User: The target is a 4'-phosphopantetheinyl transferase superfamily protein from Kineosporia: MPEARTTPEPTLTSIPPAGAHPAPAGSAVEIWWARVDVGNLSDDTRTRLASDLDESRTAKIERYRRAEDRDRGLAAHSLLRRVLTSVTGTPPAELDLGSFCITCNEHGHGKPYLSSGDGARPVELNLSHSGEIVIVALAAPGVQIGVDVEQSRTVDWDAMRSSIFADQEWAATERRTDREHRRLFTWARKESSVKASGHGLSLPLRGVVTVEETEGTWSASMPQGVGRVAGADLDLGPDVAAAVAVLRESGWPEPPALHQVEIG

The starting nanobody, numbered sequentially, is: QVQLQESGGGLVQAGGSLRLSCAASAADFRSYFLGWYRQAPGKERAAAAAALPDGSTSAADSVKGRFTISRDNAKNTVYLQMNSLKPEDTAVYYCAAFRFGGDGRDYWGQGTQVTVSS

Predicted complex (target, then binder):
């Protein structure tokens, strides 16, 4: 007799100690995420999270006026740095994180990256957060990855739909009872795709046309000669639309590994 | 974070024109989706027009051909040119901004009243 249940359930996990976690290999993708009680973290927790950050990031977060925005920022950037520390062994506050804008061809803004002292990139990363959710994606060096998360909300697409959605994408949602949720997933797919390429919002989102491959996996052709994306939806709960994308010509050989972490 | 301030509203005769402005205090203004929304008396707030970071623009069907959104990234300002105004365009007009990444938050101005008399 076949076994009654084979679908794995999400498992809470601890971030491995400094240097104890190998970077993903090949086409593997890891997702590290948390649901955070933003606005309600204890002062002890805030202090612990802040100790992972450098001065520049701390200063940016301190300028947020609302406690929930500060808590989300602390949690997201602490998670990023602790996961990167588990791979590199470098203390979180000492990680050499930079950013690069492919559109401007300049460092200092744009897509974040991690450097080592010898110029190598030990791991690829991407970060997103929305509402109570913070998420970090990891991939092997050279794998262009993007991730996006949107906690459920009502969105008025009317003025923007023709600039964001191709007609066939929009039409695919019209008859569905879950159309608001599916539109958020489509948005997350497009955002993760343009983050994977490093272009972000400089690419026309209407030109990032997503196509279903199998349940929860999708692909897109990118505009302006950027190439193709392979992507997957992330099941982080019924109130969340989230997606991960990798700039690659062929589909994804295995699903992303999900690691839920507790913060707070 | 972003602060938005609308101006240019007022009373205008049907068939007339107005130009709304929205000044933004934002460090990375060019990365934001910018929009104009309106709320007519007794109605829900609805999108009127959008200007995307890639330079493309769009407008809701109800105002297409009459309203034109534009953005000036050097001045951190977004505009709404409203032509051929009708009494049904009477509403409070709001400027809004949001972007991918970051905090994912929508930012809104206080609104400016536009009244179109017959």
């Amino acid at each position: 007799m076949p076994e009654a249940r084979t679908t794995p359930e999400p498992t809470l996990t601890s971030i491995p100690p400094a240097g104890a976690h190998p970077a993903p290999a090949g086409s593997a993708v890891e997702i590290w995420w948390a649901r955070v009680d933003v606005g309600n973290l204890s002062d002890d927790t805030r202090t612990r999270l802040a100790s992972d950050l450098d001065e520049s990031r701390t200063a940016k977060i301190e300028r947020y006026r609302r406690a929930e925005d500060r808590d989300r920022g602390l949690a997201a950037h602490s998670l990023l740095r602790r996961v990167l520390t588990s791979v590199t062994g470098t203390p979180p506050a000492e990680l050499d994180l930079g950013s690069f804008c492919i559109t401007c061809n300049e460092h200092g803004h744009g897509k974040p990256y991690l450097s080592s002292g010898d110029g190598a990139r030990p791991v690829e990363l991407n970060l997103s957060h929305s509402g109570e959710i913070v998420i970090v994606a990891l991939a092997a060096p050279g794998v262009q990855i993007g991730v996006d998360v949107e906690q459920s909300r009502t969105v008025d697409w009317d003025a923007m739909r023709s600039s964001i959605f191709a007609d066939q994408e929009w039409a695919a949602t019209e008859r569905r009872t879950d159309r608001e949720h599916r539109r958020l997933f489509t948005w997350a797919r497009k955002e993760s795709s343009v983050k994977a390429s490093g272009h972000g919002l400089s690419l026309p989102l209407r030109g990032v046309v997503t196509v279903e491959e199998t349940e929860g996996t999708w692909s897109a052709s990118m505009p302006q000669g950027v190439g193709r994306v392979a992507g997957a939806d992330l099941d982080l709960g019924p109130d969340v639309a989230a997606a991960v994308a990798v700039l690659r010509e062929s589909g994804w050989p295995e699903p992303p590994a999900l690691h839920q972490v507790e913060i707070g | 974070q972003v602060q938005l301030q609308e101006s240019g509203g007022g009373l205008v005769q049907a068939g007339g024109s107005l130009r709304l402005s929205c000044a933004a205090s934002a460090a990375d203004f060019r990365s934001y989706f910018l929009g104009w929304y309106r709320q007519a008396p007794g109605k829900e707030r609805a999108a009127a027009a959008a200007a995307l970071p890639d330079g493309s623009t769009s407008a809701a069907d109800s105002v297409k051909g009459r309203f034109t959104i534009s953005r000036d990234n050097a001045k951190n300002t977004v505009y709404l040119q409203m032509n051929s105004l009708k009494p049904e365009d009477t509403a409070v007009y709001y400027c809004a901004a949001f972007r991918f990444g970051g905090d994912g938050r929508d930012y809104w101005g206080q609104g400016t009243q536009v009244t179109v008399s017959s």

Reply: All structures and outcomes here are predictions from a structural model, plausible but not verified by measurement.

User: What does G101K/D103W do in the binder's CDR3?

Reply: It underperforms badly in silico. Gly101 has no steady contact, and Asp103 sits near the target's like-charged Asp69. Removing that repulsion sounds helpful, but with both larger residues the binder has no reliable pose. Either mutation could be responsible.

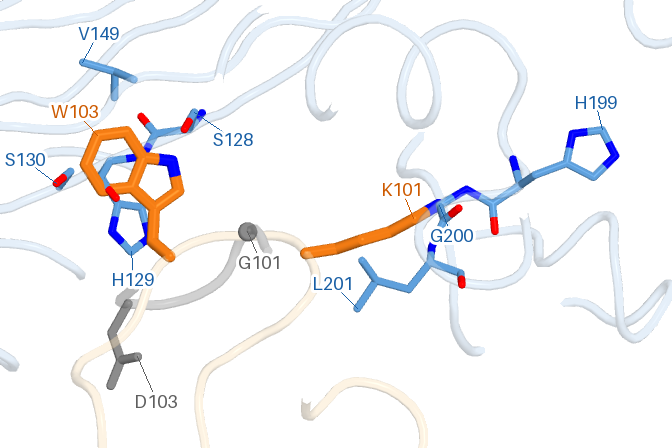
G101K/D103W overlaid on the earlier pose near target His129, Val149 and Leu201, with old side chains gray, new ones orange and target residues blue. Here and below, any dashes link polar atoms that lie close in one sampled model; a bond that most other predictions lack is treated as absent in the text.

User: What about F33V/S58A, in CDR1 and CDR2?

Reply: The modelled interaction gets much weaker, with no dependable placement. Phe33 rests against the target's Met160, Ile164 and Leu201, while Ser58 hydrogen-bonds to the backbone of target Ala159. Valine offers less hydrophobic surface and alanine lacks the hydroxyl, so both could cost something.

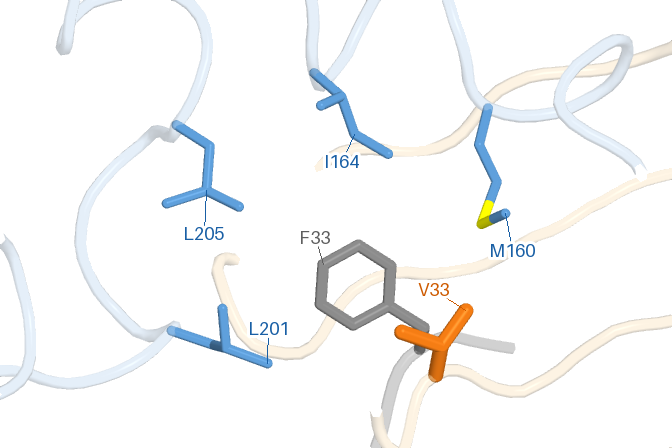
F33V beside target Met160, Ile164 and Leu201.

User: And T57V/G102K?

Reply: Performance in silico is essentially unchanged, so the starting sequence remains the working design. Thr57 only grazes the target's Ser163, and valine makes no steady contact. Where Gly102 brushes target His129, lysine packs against it and forms backbone hydrogen bonds with Arg72, His129 and Gly131. The extra contacts bring no clear benefit.

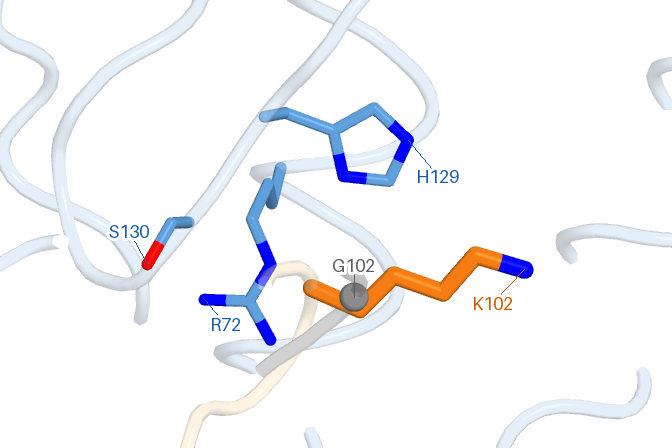
G102K near target Arg72 and His129, with the old binder overlaid on the new pose.

User: How does F100Y/G102L fare in CDR3?

Reply: It falls far behind in silico, and its pose is uncertain. Phe100 lies against the target's Trp187, where tyrosine's hydroxyl may be hard to accommodate. Leucine also adds bulk beside target His129, and this trial cannot separate the effects.

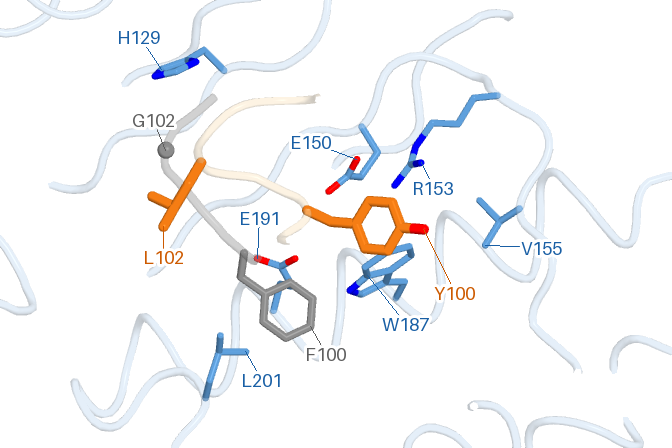
F100Y/G102L overlaid on the earlier pose near target His129, Glu150 and Trp187.

User: What happens with S31R/F98M?

Reply: The modelled interaction gets stronger, and this becomes the working design. In CDR1, Ser31 just reaches the target's Leu201, whereas the long, positive arginine forms a salt bridge with Glu191. In CDR3, flexible Met98 keeps phenylalanine's contact with target Met160 and adds Val155. Either change could contribute.

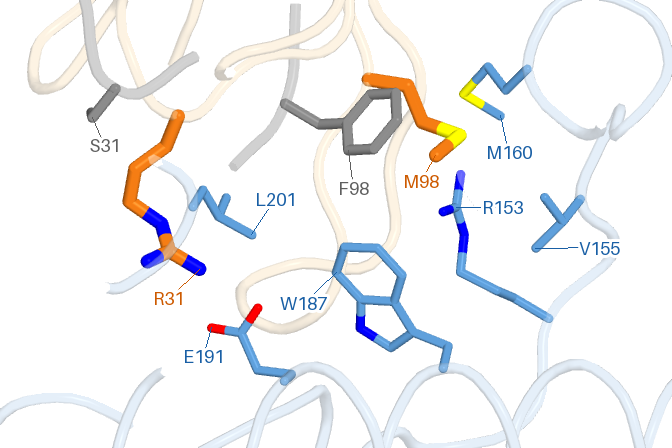
S31R/F98M with target Val155, Met160, Glu191 and Leu201.

User: The next trial is D54N/R105Y.

Reply: This pair underperforms the working design in silico. CDR2's Asp54 touches the target's Ser202 and Pro204, but asparagine keeps only Ser202. In CDR3, Tyr105 avoids arginine's repulsion with target Arg66 and hydrogen-bonds to it, yet gives up a salt bridge with Glu68. The losses seem to outweigh that gain.

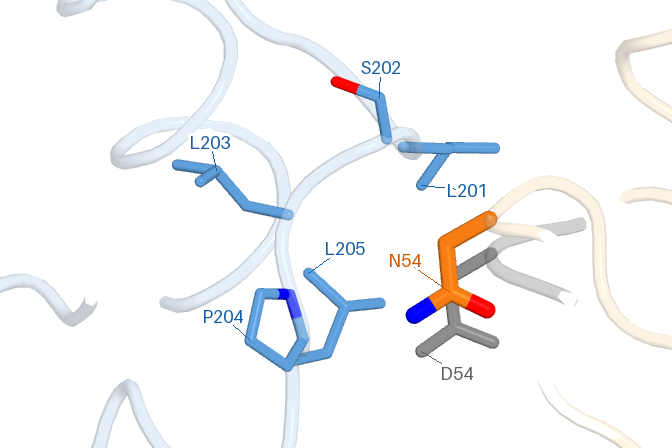
D54N beside target Ser202 and Pro204.

User: What follows from R31L/G101P?

Reply: A much weaker modelled interaction, and a shifted pose. Leu31 loses the salt bridge with the target's Glu191 and scarcely meets Leu201. Proline, which has no backbone NH, loses the hydrogen bond Gly101 now makes to target Glu150. Binder Phe33 and Ala50 gain packing, but Met98, Phe100 and Gly102 each give up contact.

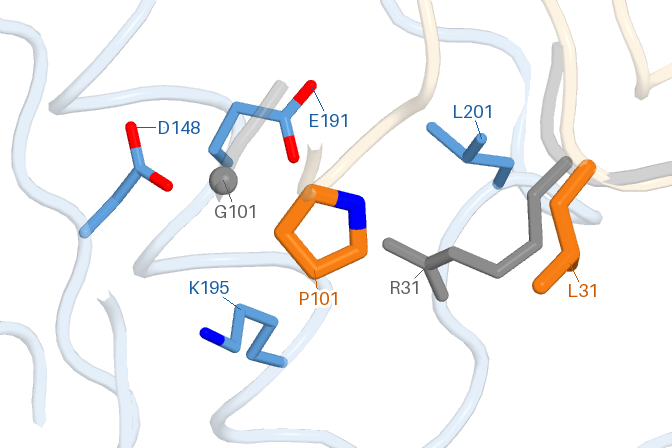
R31L/G101P near target Asp148, Glu191 and Leu201, with the old binder overlaid on the new pose.

User: And R31L paired with G102V?

Reply: It also underperforms by a wide margin in silico. The salt bridge to target Glu191 disappears again. Val102 trades glycine's backbone bonds with target His129 and Gly131 for one to Arg72, and binder Phe100 leaves target Leu184. The shared R31L suggests arginine matters, though both partner mutations disturb CDR3 too.

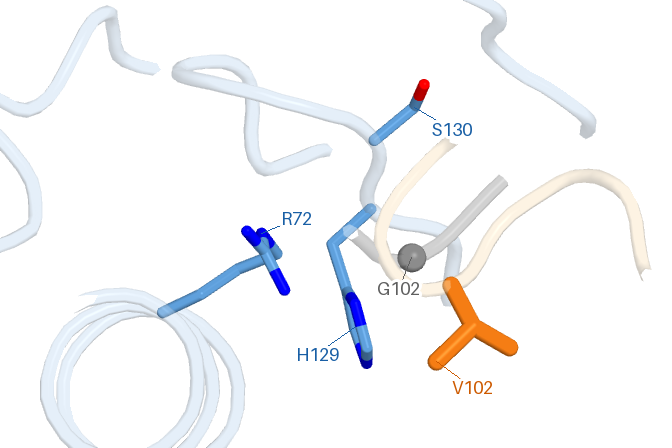
G102V beside target Arg72, His129 and Ser130.

User: What about L52G/G102S?

Reply: The modelled interaction gets much stronger, making this the working design. Glycine removes most of Leu52's contact with the target's Ser163, while Ser102 preserves the backbone bonds to His129 and Gly131. The gains appear elsewhere: binder Phe33 packs against target Ser163, Ser56 hydrogen-bonds to it, and Phe100 reaches target Ile164. Losing leucine may let the binder settle closer to that helix, but neither mutation is tested alone.

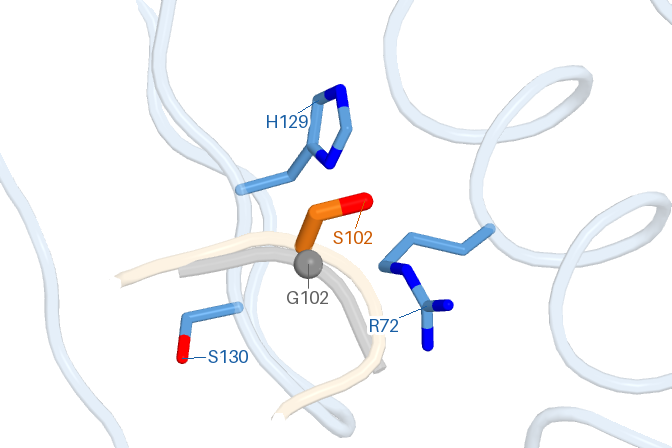
G102S with target Arg72, His129 and Ser130.

User: How does S56Y/F100R compare?

Reply: It underperforms heavily in silico, with no trustworthy pose. Phe100 now sits in a largely hydrophobic pocket of the target, including Val155, Trp157, Met160, Ile164, Leu184 and Trp187, probably a poor home for arginine's charge. Tyrosine may also be too large to reproduce Ser56's bond to target Ser163.

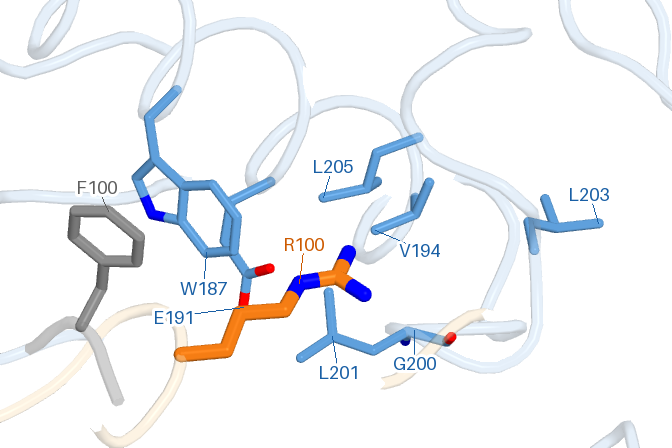
F100R overlaid on the earlier pose near target Trp187, Glu191 and Leu201.

User: What does M98F/D106W do in CDR3?

Reply: It outperforms the working design in silico and replaces it. The restored Phe98 keeps the target's Val155 and Met160 but drops methionine's contact with Arg153. That arginine also loses its salt bridge with binder Asp106 and its hydrogen bond with Gly104. In exchange, Trp106 packs against target Asp156 and Met160 and hydrogen-bonds to Thr154's backbone. A large ring with a hydrogen-bond donor plausibly suits this partly polar surface.

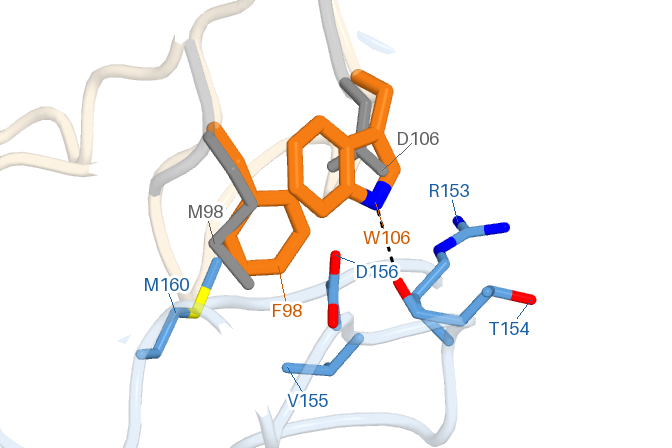
M98F/D106W with target Arg153, Thr154, Val155, Asp156 and Met160.

User: And F100Y/D103N?

Reply: The modelled interaction weakens sharply, leaving no reliable pose. Asn103 removes the charge near target Asp69 with little change in size, while Tyr100 brings a hydroxyl to Phe100's hydrophobic pocket. Both F100Y variants lose their pose, which points toward the tyrosine without proving it.

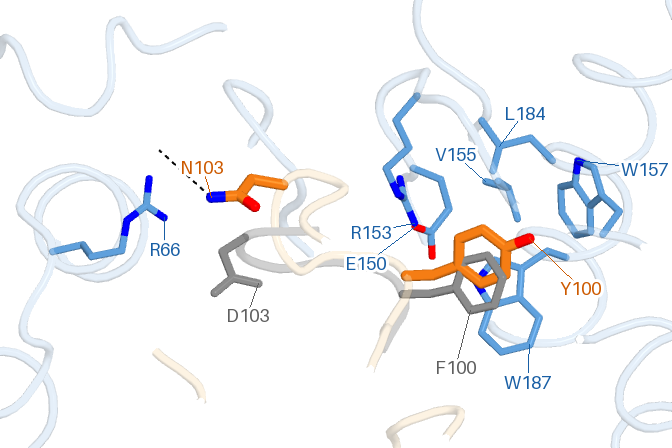
F100Y/D103N near target Arg66, Glu150, Trp157 and Trp187.

User: What about S56E/R105Q?

Reply: The result is a weaker modelled interaction. Glu56 touches the target's Ser163 without serine's hydrogen bond. Neutral Gln105 hardly reaches target Arg66 and loses arginine's salt bridges, now with both Glu68 and Asp69. As with R105Y, those acids may matter more than the nearby repulsion.

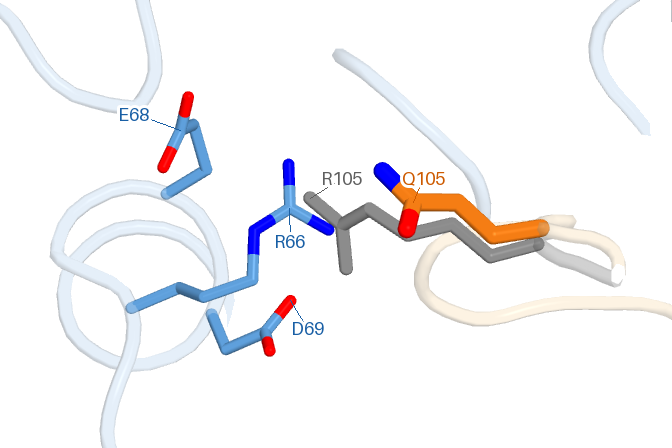
R105Q beside target Arg66, Glu68 and Asp69.

User: How does S56G/G101F fare?

Reply: It underperforms severely in silico, and its placement is uncertain. Gly56 has no hydroxyl for the target's Ser163. Phenylalanine may crowd the spot where Gly101's backbone bonds to target Glu150, which would fit the poor showing of the lysine and proline variants.

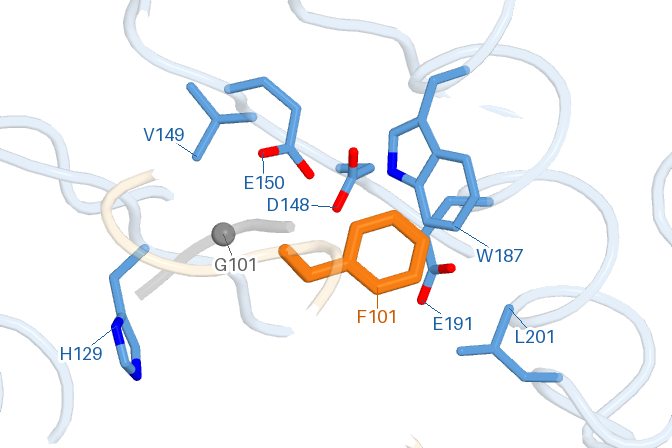
G101F overlaid on the earlier pose near target His129, Val149 and Glu150.

User: And S102T/D103W?

Reply: The modelled interaction gets weaker. Thr102 keeps the backbone bond to the target's His129, adds further contacts there and with Arg72, but loses Gly131. Trp103 replaces repulsion from target Asp69 with packing against it and Tyr64. Elsewhere, binder Gly104 regains target Arg153, but Asp54 leaves target Pro204 and Arg105 approaches the like-charged target Arg72. These mixed changes do not clearly explain the decline.

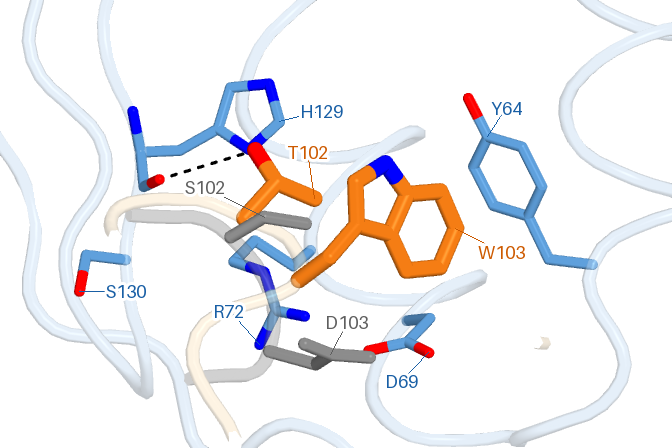
S102T/D103W with target Tyr64, Asp69, Arg72 and His129.

User: Which design is best overall?

Reply: The one carrying S31R/L52G/G102S/D106W, with position 98 back at phenylalanine. It far outperforms the start in silico and has a confidently predicted interface.

Its sequence is: QVQLQESGGGLVQAGGSLRLSCAASAADFRRYFLGWYRQAPGKERAAAAAAGPDGSTSAADSVKGRFTISRDNAKNTVYLQMNSLKPEDTAVYYCAAFRFGSDGRWYWGQGTQVTVSS

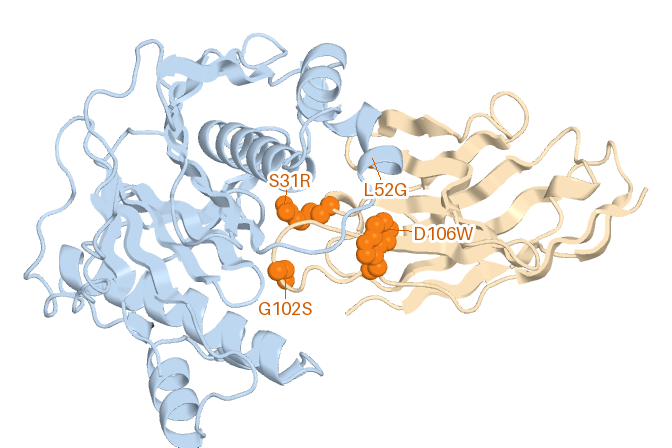
The final complex, with the target pale blue, the binder pale orange and side chains that differ from the start as orange spheres.

User: What does this target want from a binder?

Reply: The predictions favor an aromatic core: binder Phe100 in the pocket around target Trp187, with Phe33, Phe98 and Trp106 gathered on target Met160. Methionine also serves at 98.

Around that core, they favor arginine at binder position 31 for target Glu191, and at 105 for Glu68 and Asp69. Small hydroxyl side chains suit 56 and 58, bonding to target Ser163 and the Ala159 backbone. Glycine at 52 appears to leave useful room, while Gly101 and Ser102 present their backbones to target Glu150, His129 and Gly131.

The predictions disfavor a hydroxyl or charge at binder position 100, replacing Gly101, and removing either arginine. Variants with leucine, valine or threonine at 102 fall behind, though lysine is tolerated, and no variant replacing Asp103 gains despite its nearby like charge. Since every mutation comes paired with another, each preference remains an inference.